# A minibinder for a Pacificimonas flava SCP2 domain-containing protein

The starting design is a 92-residue, three-helix minibinder set against an SCP2 domain-containing protein from Pacificimonas flava.

Target: MAFDFTALTQTTPVRGLPNWQIRLITAFRVGTMASRVRRDASERLSILLGGDERLRPFRIFVEELGKAWPDPFTVNPPCCAQLSFDEALMLETASLALSGKQDAFHAKLTDMLPLSVRRNLWHISRRLLTDFLKAAH

Starting binder: MSEELMEVFLNIKQALKYLIHKLKELLEARGGKDPKIAELLEKVRELYEELLEFYKKVKADDDISDEEIEKILEEFEKEVIEMFKELRKFEQ

Predicted complex (target, then binder):
């Protein structure tokens, strides 16, 4: 007996996102699914990320995000047209970090993450995702 | 915890995060001075913390049955449903 809140909590659809965000969330979903079935997704991830050199920074980002998150990060299936709340928040805060909007970044996360965690997430987002944004052609 | 109960937990968790963000938006739109919105926001924050503490207990304690987990999650669902009803009053 489970109530489904999804219709009450709708977020931005994936197709409405900038291309770099579509590629990032698709890579995140593909990597998560591959991990669940214990399959190597390196080739597919490289295509999504725009090169093999982006695999290691991406995997570090995913690992650090998972450590920072206070609960299991809710990842939708790769073909899902909608973002989960966690997915939307991650993309929004990544965008704020890359744009240098520090006050907005902290305001979005203060109810979920303590200050030390938010500071670390700010720095790793800017360091690890900058090259991915440059590959957003 | 079964995959079905995990999905229920995740659904409740996402709903509470949504409620927090939405109530903050409404409160800011009213100049930060609506005491009924602020009260509901605090109740939602408290329930979110309770849910996280419950999850930590489930992760740490193998003795909690799936039947007990389901019963507790049903209580969280009932509270979240009421919180959405209250949110709708402020959106009118």
């Amino acid at each position: 007996m489970a109530f489904d809140f999804t219709a009450l909590t709708q977020t931005t659809p994936v197709r409405g996102l900038p291309n770099w965000q579509i590629r990032l969330i698709t890579a995140f979903r593909v990597g998560t699914m591959a991990s669940r079935v214990r399959r190597d997704a390196s080739e597919r991830l490289s295509i999504l990320l725009g090169g093999d050199e982006r695999l290691r920074p991406f995997r570090i980002f995913v690992e650090e995000l998972g450590k920072a998150w206070p609960d299991p990060f809710t990842v939708n299936p790769p073909c899902c047209a909608q973002l989960s709340f966690d997915e939307a928040l991650m993309l929004e805060t990544a965008s704020l970090a890359l744009s240098g909007k520090q006050d907005a970044f902290h305001a979005k996360l203060t109810d979920m993450l303590p200050l030390s965690v938010r500071r670390n997430l700010w720095h790793i987002s800017r360091r690890l995702l900058t090259d991915f944004l440059k590959a957003a052609h | 915890m079964s995959e079905e109960l995990m999905e229920v937990f995740l659904n409740i968790k996402q709903a509470l995060k949504y409620l927090i963000h939405k109530l903050k938006e409404l409160l800011e739109a009213r100049g930060g001075k609506d005491p009924k919105i602020a009260e509901l926001l605090e109740k939602v924050r408290e329930l979110y913390e309770e849910l996280l503490e419950f999850y930590k207990k489930v992760k740490a304690d193998d003795d909690i049955s799936d039947e007990e987990i389901e019963k507790i999650l049903e209580e969280f669902e009932k509270e979240v449903i009421e919180m959405f009803k209250e949110l709708r009053k402020f959106e009118q």

Helix 1 of the binder spans the site, from target Phe5 past Phe85 to Asp111. Helix 2 reaches target Asp71, Pro72 and Asp111, while helix 3 covers target Phe3, Phe5 and Leu8.

All structures and effects here are computed, and none is confirmed by experiment. Each step makes replacements in the baseline, the best binder so far.

## Helix 1 and the target's N-terminal segment

Problem: Arginine goes in place of Gln14, which touches target Thr74 and Phe85, and glutamine in place of Val80, which rests on target Phe5. Is predicted binding worse than the baseline's?

Solution: Yes, far worse. Both new side chains only graze the target, and binder Asn11 loses its hold on target Phe5 and Thr6. Arginine may be too long here, and glutamine too polar to cover an aromatic ring.

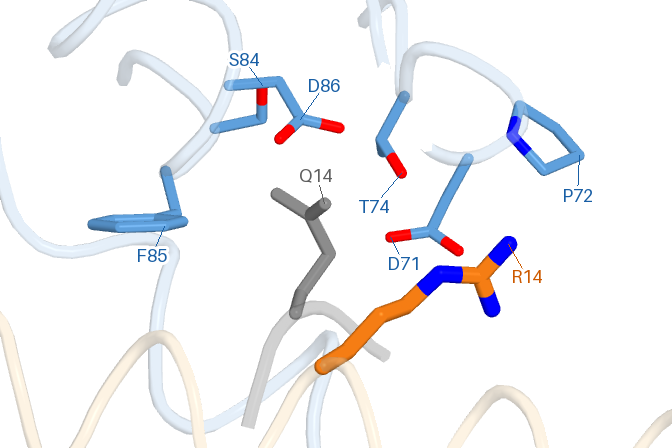
Arginine in place of binder Gln14 near target Thr74, Phe85 and Asp86, with the old side chain gray, the new one orange and target residues blue. In every panel, a dashed line is a polar contact in that particular model; the description keeps to bonds found in a majority of the models.

Problem: Take glycine in place of Ile12, which brushes target Phe5, and phenylalanine in place of Val80, which lies against it. Is this a predicted gain, loss or neutral change?

Solution: A large loss, with no reliable placement of the binder. Glycine could loosen the helix, or phenylalanine could crowd the target ring.

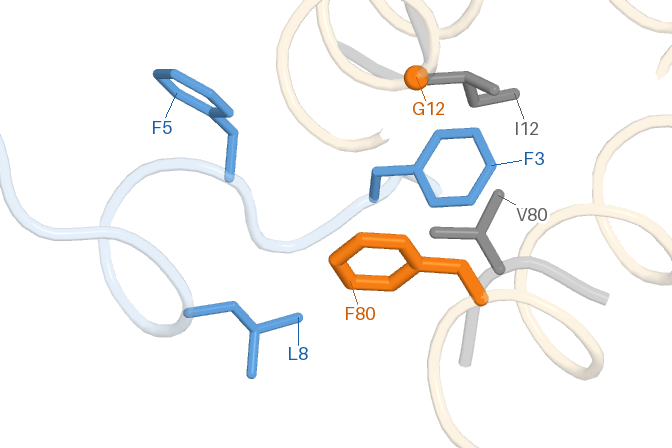
Glycine in place of binder Ile12 and phenylalanine in place of Val80, with target Phe3, Phe5 and Leu8.

Problem: Tyrosine goes in place of Lys13, which pairs with target Asp71 and Asp86 and hydrogen-bonds to Pro72 and Thr74. Isoleucine goes in place of Val80, beside target Phe5. Is modelled binding tighter or looser?

Solution: Looser. Ile80 keeps its contact, but Tyr13 meets only target Pro72, and binder Lys17 loses target Asp71. The bulky ring may disturb its neighbors.

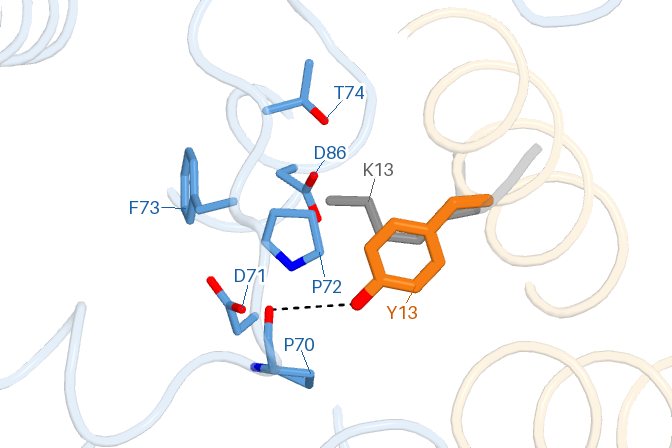
Tyrosine in place of binder Lys13, with target Asp71, Pro72, Thr74 and Asp86.

Problem: Does aspartate in place of Glu74, which skims target Met1, weaken the predicted interaction?

Solution: No, it is essentially unaffected. The shorter acid makes no lasting contact, and probably had little to lose.

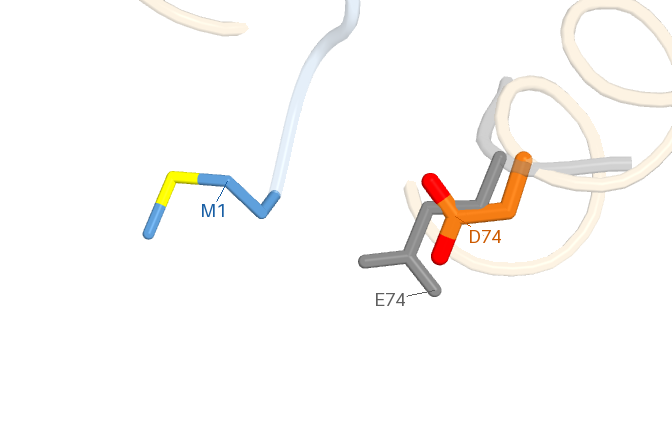
Aspartate in place of binder Glu74, with target Met1.

## Aromatic contacts and their neighbors

Problem: Phenylalanine goes in place of Tyr18, which lies against target Thr9 and Phe85, and arginine in place of Glu49, which has no stable contact. What is the expected outcome?

Solution: Probably improved binding, and both replacements enter the baseline. Phe18 keeps the same partners and Arg49 finds none, while two hydrogen bonds disappear elsewhere. The contacts do not explain the gain, though a ring without a hydroxyl may be easier to bury.

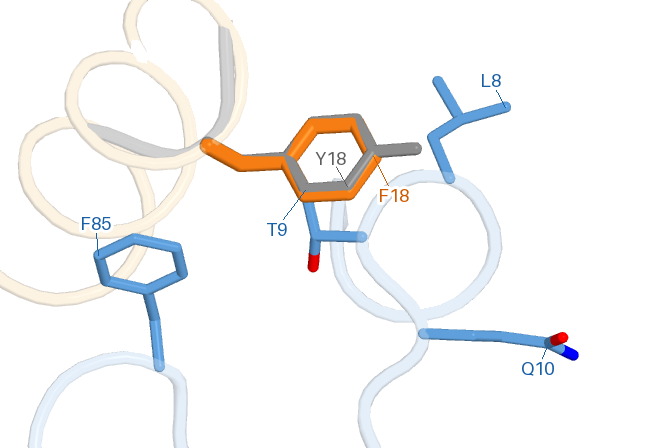
Phenylalanine in place of binder Tyr18, with target Leu8, Thr9 and Phe85.

Problem: Alanine goes in place of Glu77, which touches target Ala2 and the Phe3 backbone, and tyrosine in place of Phe84, which covers target Phe5, Leu8 and Thr9. Is predicted binding worse?

Solution: No, it is better, and both carry forward. Ala77 nestles against target Phe3 and Phe5, Tyr84 keeps only Leu8, and binder Asn11 regains its hydrogen bond to target Thr6. A small nonpolar residue plausibly suits the two rings, but either replacement could be responsible.

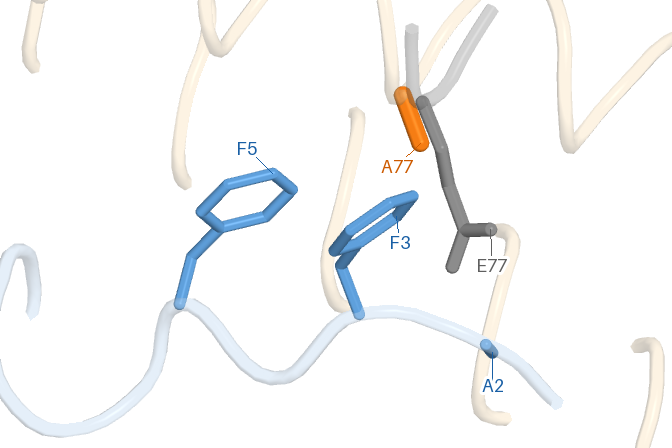
Alanine in place of binder Glu77, with target Ala2, Phe3 and Phe5.

Problem: Consider alanine in place of Lys43, which has no lasting contact, and phenylalanine in place of Tyr84, which touches target Leu8. Is the prediction gain, loss or neutral?

Solution: A large loss. Phe84 recovers target Phe5, but binder Gln14 loses target Thr9 and binder Phe18 loses target Leu8. This hints that tyrosine helps seat the helices, although Ala43, still out of contact, may contribute.

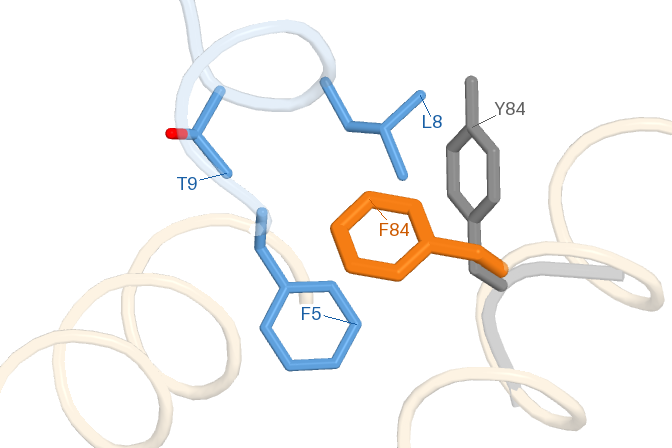
Phenylalanine in place of binder Tyr84, with target Phe5, Leu8 and Thr9.

## Polar contacts along the site

Problem: Leucine goes in place of Gln14, which sits among target Thr9, Thr74, Phe85 and Asp86, and asparagine in place of Arg45, which pairs with target Asp111. Is computed binding tighter or looser?

Solution: Much looser, with no dependable bound arrangement. Leucine's side chain cannot hydrogen-bond in these largely polar surroundings and asparagine cannot form a salt bridge, so either could be costly.

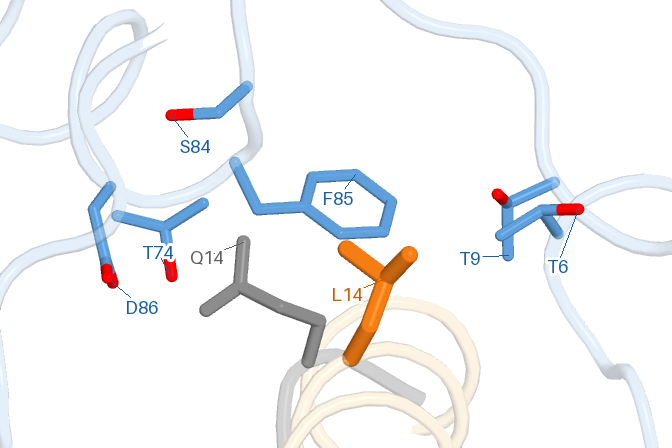
Leucine in place of binder Gln14, with target Thr9, Thr74, Phe85 and Asp86.

Problem: Serine goes in place of Asn11, which hydrogen-bonds to target Asp4, Thr6 and the Phe5 backbone, and isoleucine in place of Arg45, the partner of target Asp111. Does the modelled interaction weaken?

Solution: Yes, greatly. Ser11 retains only the backbone bond, and Ile45 hardly reaches the aspartate. Serine seems too short to span three partners, and isoleucine offers no charge.

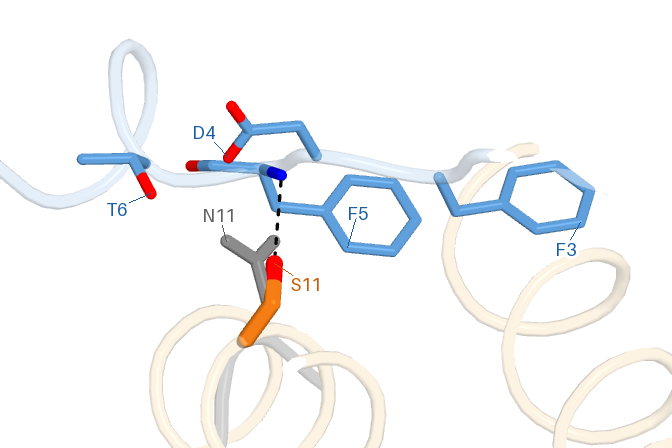
Serine in place of binder Asn11, with target Asp4, Phe5 and Thr6.

## Packing around the target's rings

Problem: Leucine goes in place of Ile12, which grazes target Phe5, and isoleucine in place of Phe18, which contacts target Leu8, Thr9 and Phe85. What outcome is expected?

Solution: Probably diminished binding. Leu12 now rests on target Phe3 and Phe5, and Ile18 adds target Gln10, but binder Asn11 loses target Asp4. The extra packing may come at the cost of shifting helix 1.

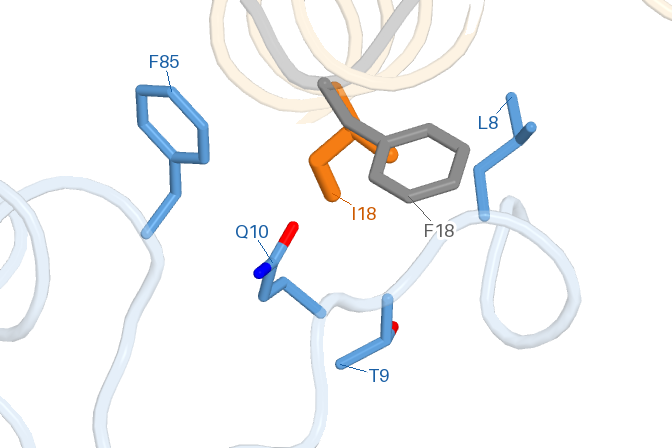
Isoleucine in place of binder Phe18, with target Leu8, Thr9, Gln10 and Phe85.

Problem: Arginine goes in place of Ala77, which touches target Phe3 and Phe5, and glutamate in place of Val80, also against Phe5. Is predicted binding worse?

Solution: Yes, far worse. Both lose target Phe5, and binder Asn11 gives up its bonds to target Asp4 and the Phe5 backbone. Charged side chains probably make a poor seat for this ring.

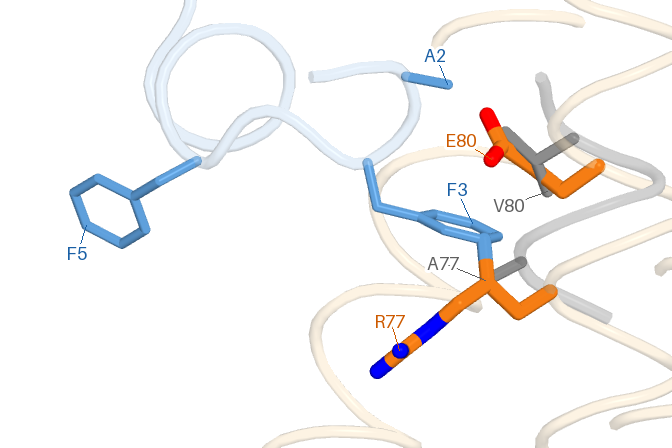
Arginine in place of binder Ala77 and glutamate in place of Val80, with target Ala2, Phe3 and Phe5.

## The proline loop and the aspartates

Problem: Take tyrosine in place of Leu10, which meets target Pro72, and tryptophan in place of Ile20, which meets target Asp111. Is this a predicted gain, loss or neutral change?

Solution: A large loss, and the complex cannot be modelled with confidence. Either large ring might hold helix 1 away from the target.

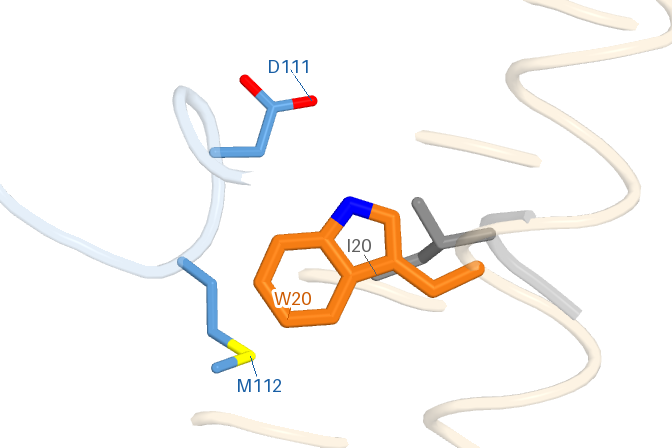
Tryptophan in place of binder Ile20, with target Asp111 and Met112.

Problem: Glycine goes in place of Lys13, removing a side chain that forms salt bridges with target Asp71 and Asp86 and hydrogen bonds to Thr74 and the Pro72 backbone. Is predicted binding tighter or looser?

Solution: Tighter, and glycine joins the baseline. Gly13 has no steady contact, but neighboring Gln14 gains hydrogen bonds to target Asp86 and the backbones of Phe85 and Asp86. Binder Lys17 still pairs with both aspartates. Freeing space likely lets Gln14 settle in, which also fits the poorer result with bulky Tyr13.

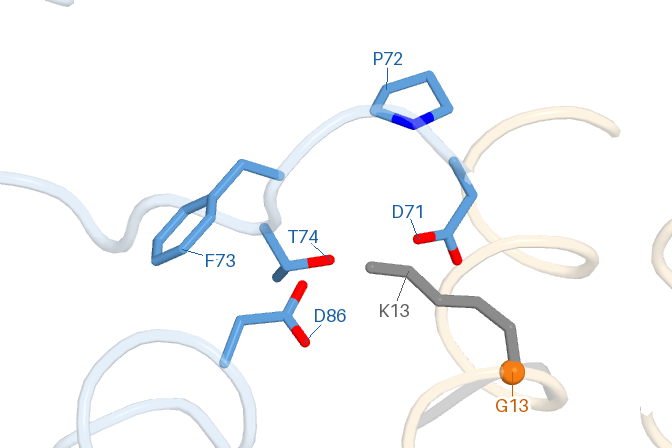
Glycine in place of binder Lys13, with target Asp71, Pro72, Thr74 and Asp86.

Problem: Does tryptophan in place of Leu10, which rests on target Pro72, weaken the computed interaction?

Solution: Yes. Trp10 still touches the proline, but binder Phe9 loses target Asp71. As may be true of tyrosine here, the ring seems too large.

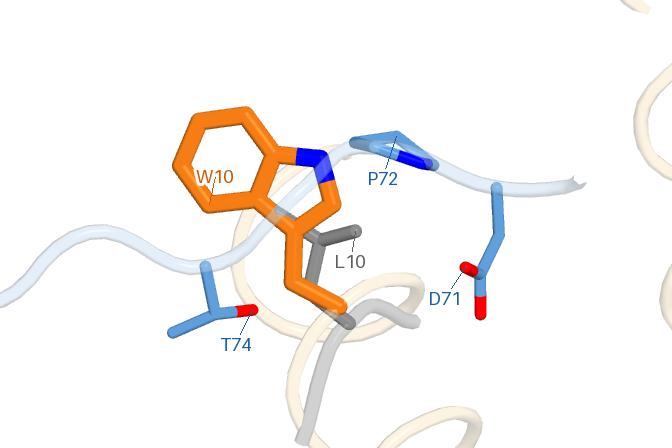
Tryptophan in place of binder Leu10, with target Asp71, Pro72 and Thr74.

## The flanking helices

Problem: What is expected from leucine in place of Ile81, which lies against target Phe3 and Phe5?

Solution: Probably unchanged binding, so the baseline stays. Leu81 touches both rings only lightly, suggesting that close packing here is dispensable.

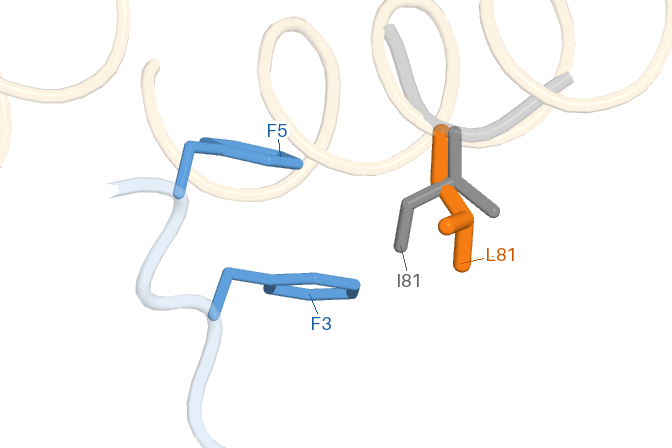
Leucine in place of binder Ile81, with target Phe3 and Phe5.

Problem: Glutamine goes in place of Arg49 and lysine in place of Glu70, and neither old residue holds a target contact. Is predicted binding worse?

Solution: No, it is comparable, and neither is kept. Gln49 just brushes target Asp111, and Lys70 stays clear. Arg49 looks dispensable, which points tentatively to Phe18 as the source of their shared gain.

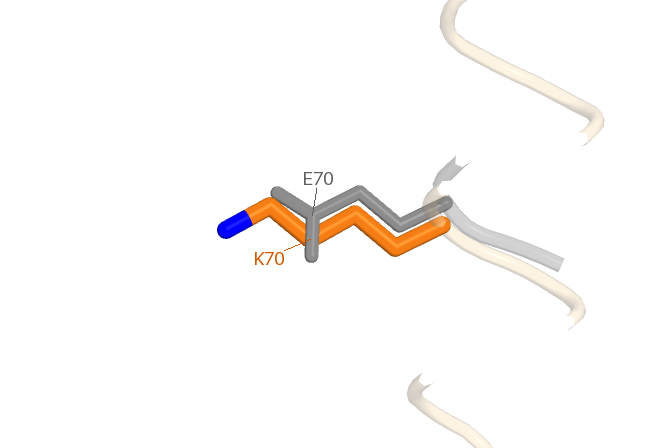
Lysine in place of binder Glu70, with no target residue near enough to draw.

Problem: Threonine goes in place of Ile20, against target Asp111, and lysine in place of Tyr48, against target Met112. Is the prediction gain, loss or neutral?

Solution: A large loss. Thr20 keeps its contact, while Lys48 leaves the methionine and pairs with Asp111, whose salt bridge to binder Lys24 disappears. The new charge may merely displace an existing partner while sacrificing nonpolar packing.

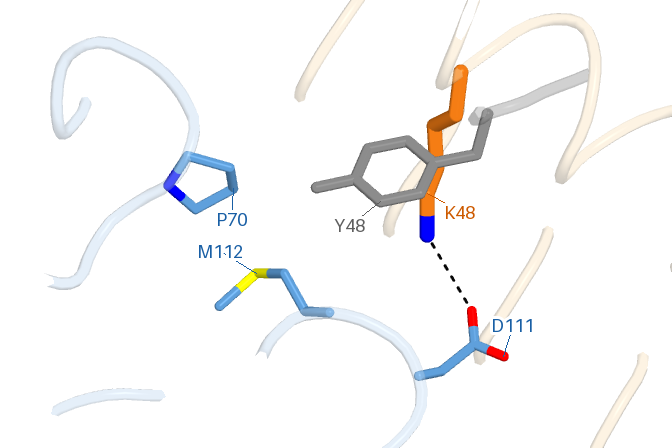
Lysine in place of binder Tyr48, with target Pro70, Asp111 and Met112.

Problem: Phenylalanine goes in place of Leu52, which touches target Pro70 and Asp71, and methionine in place of Ala77, beside target Phe3 and Phe5. Is modelled binding tighter or looser?

Solution: Much looser. Phe52 keeps only Asp71, Met77 keeps only Phe5, and binder Gln14 loses target Phe85. Added bulk at either position may pry the surfaces apart.

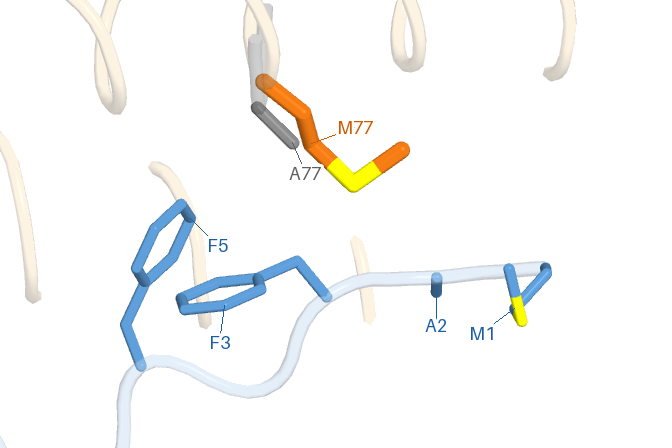
Methionine in place of binder Ala77, with target Ala2, Phe3 and Phe5.

Problem: Lysine goes in place of Arg45, which pairs with target Asp111, and leucine in place of Ile81, against target Phe3 and Phe5. Does the predicted interaction weaken?

Solution: No, it is essentially unaffected, and the baseline stands. Lys45 preserves the salt bridge, while Leu81 only skims Phe5. Positive charge at 45 seems to matter more than which residue supplies it.

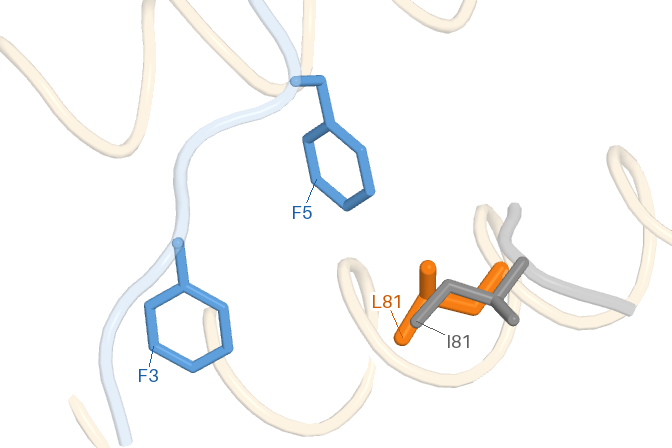
Leucine in place of binder Ile81, with target Phe3 and Phe5.

## What the target wants

The best design carries Gly13, Phe18, Arg49, Ala77 and Tyr84. Its interface is confidently modelled, and its predicted binding is far better than the starting design's.

Final binder: MSEELMEVFLNIGQALKFLIHKLKELLEARGGKDPKIAELLEKVRELYRELLEFYKKVKADDDISDEEIEKILEEFAKEVIEMYKELRKFEQ

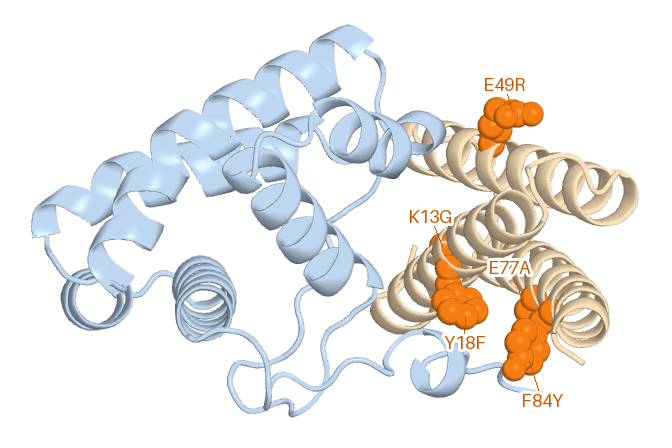
The final complex, with the target pale blue, the binder pale orange and side chains that differ from the start as orange spheres.

On helix 1, the predictions favor amides that hydrogen-bond: Asn11 to target Asp4, Phe5 and Thr6, and Gln14 to target Phe85 and Asp86, with glycine at 13 leaving room. They also favor Phe18 against target Leu8, Thr9 and Phe85.

Around target Phe3 and Phe5, they favor compact nonpolar residues, namely Ala77, Val80 and isoleucine or leucine at 81, with Tyr84 on target Leu8. Target Asp71 and Asp86 pair with binder Lys17, and target Asp111 with binder Lys24 and arginine or lysine at 45. Binder Tyr48 covers target Met112.

The predictions argue against large rings at binder positions 10, 13, 20 and 52, long or charged side chains at 77 and 80, and losing the charge at 45. Most of these warnings come from paired replacements, so individual blame is uncertain. Throughout, an added contact is worth little if it unseats its neighbors.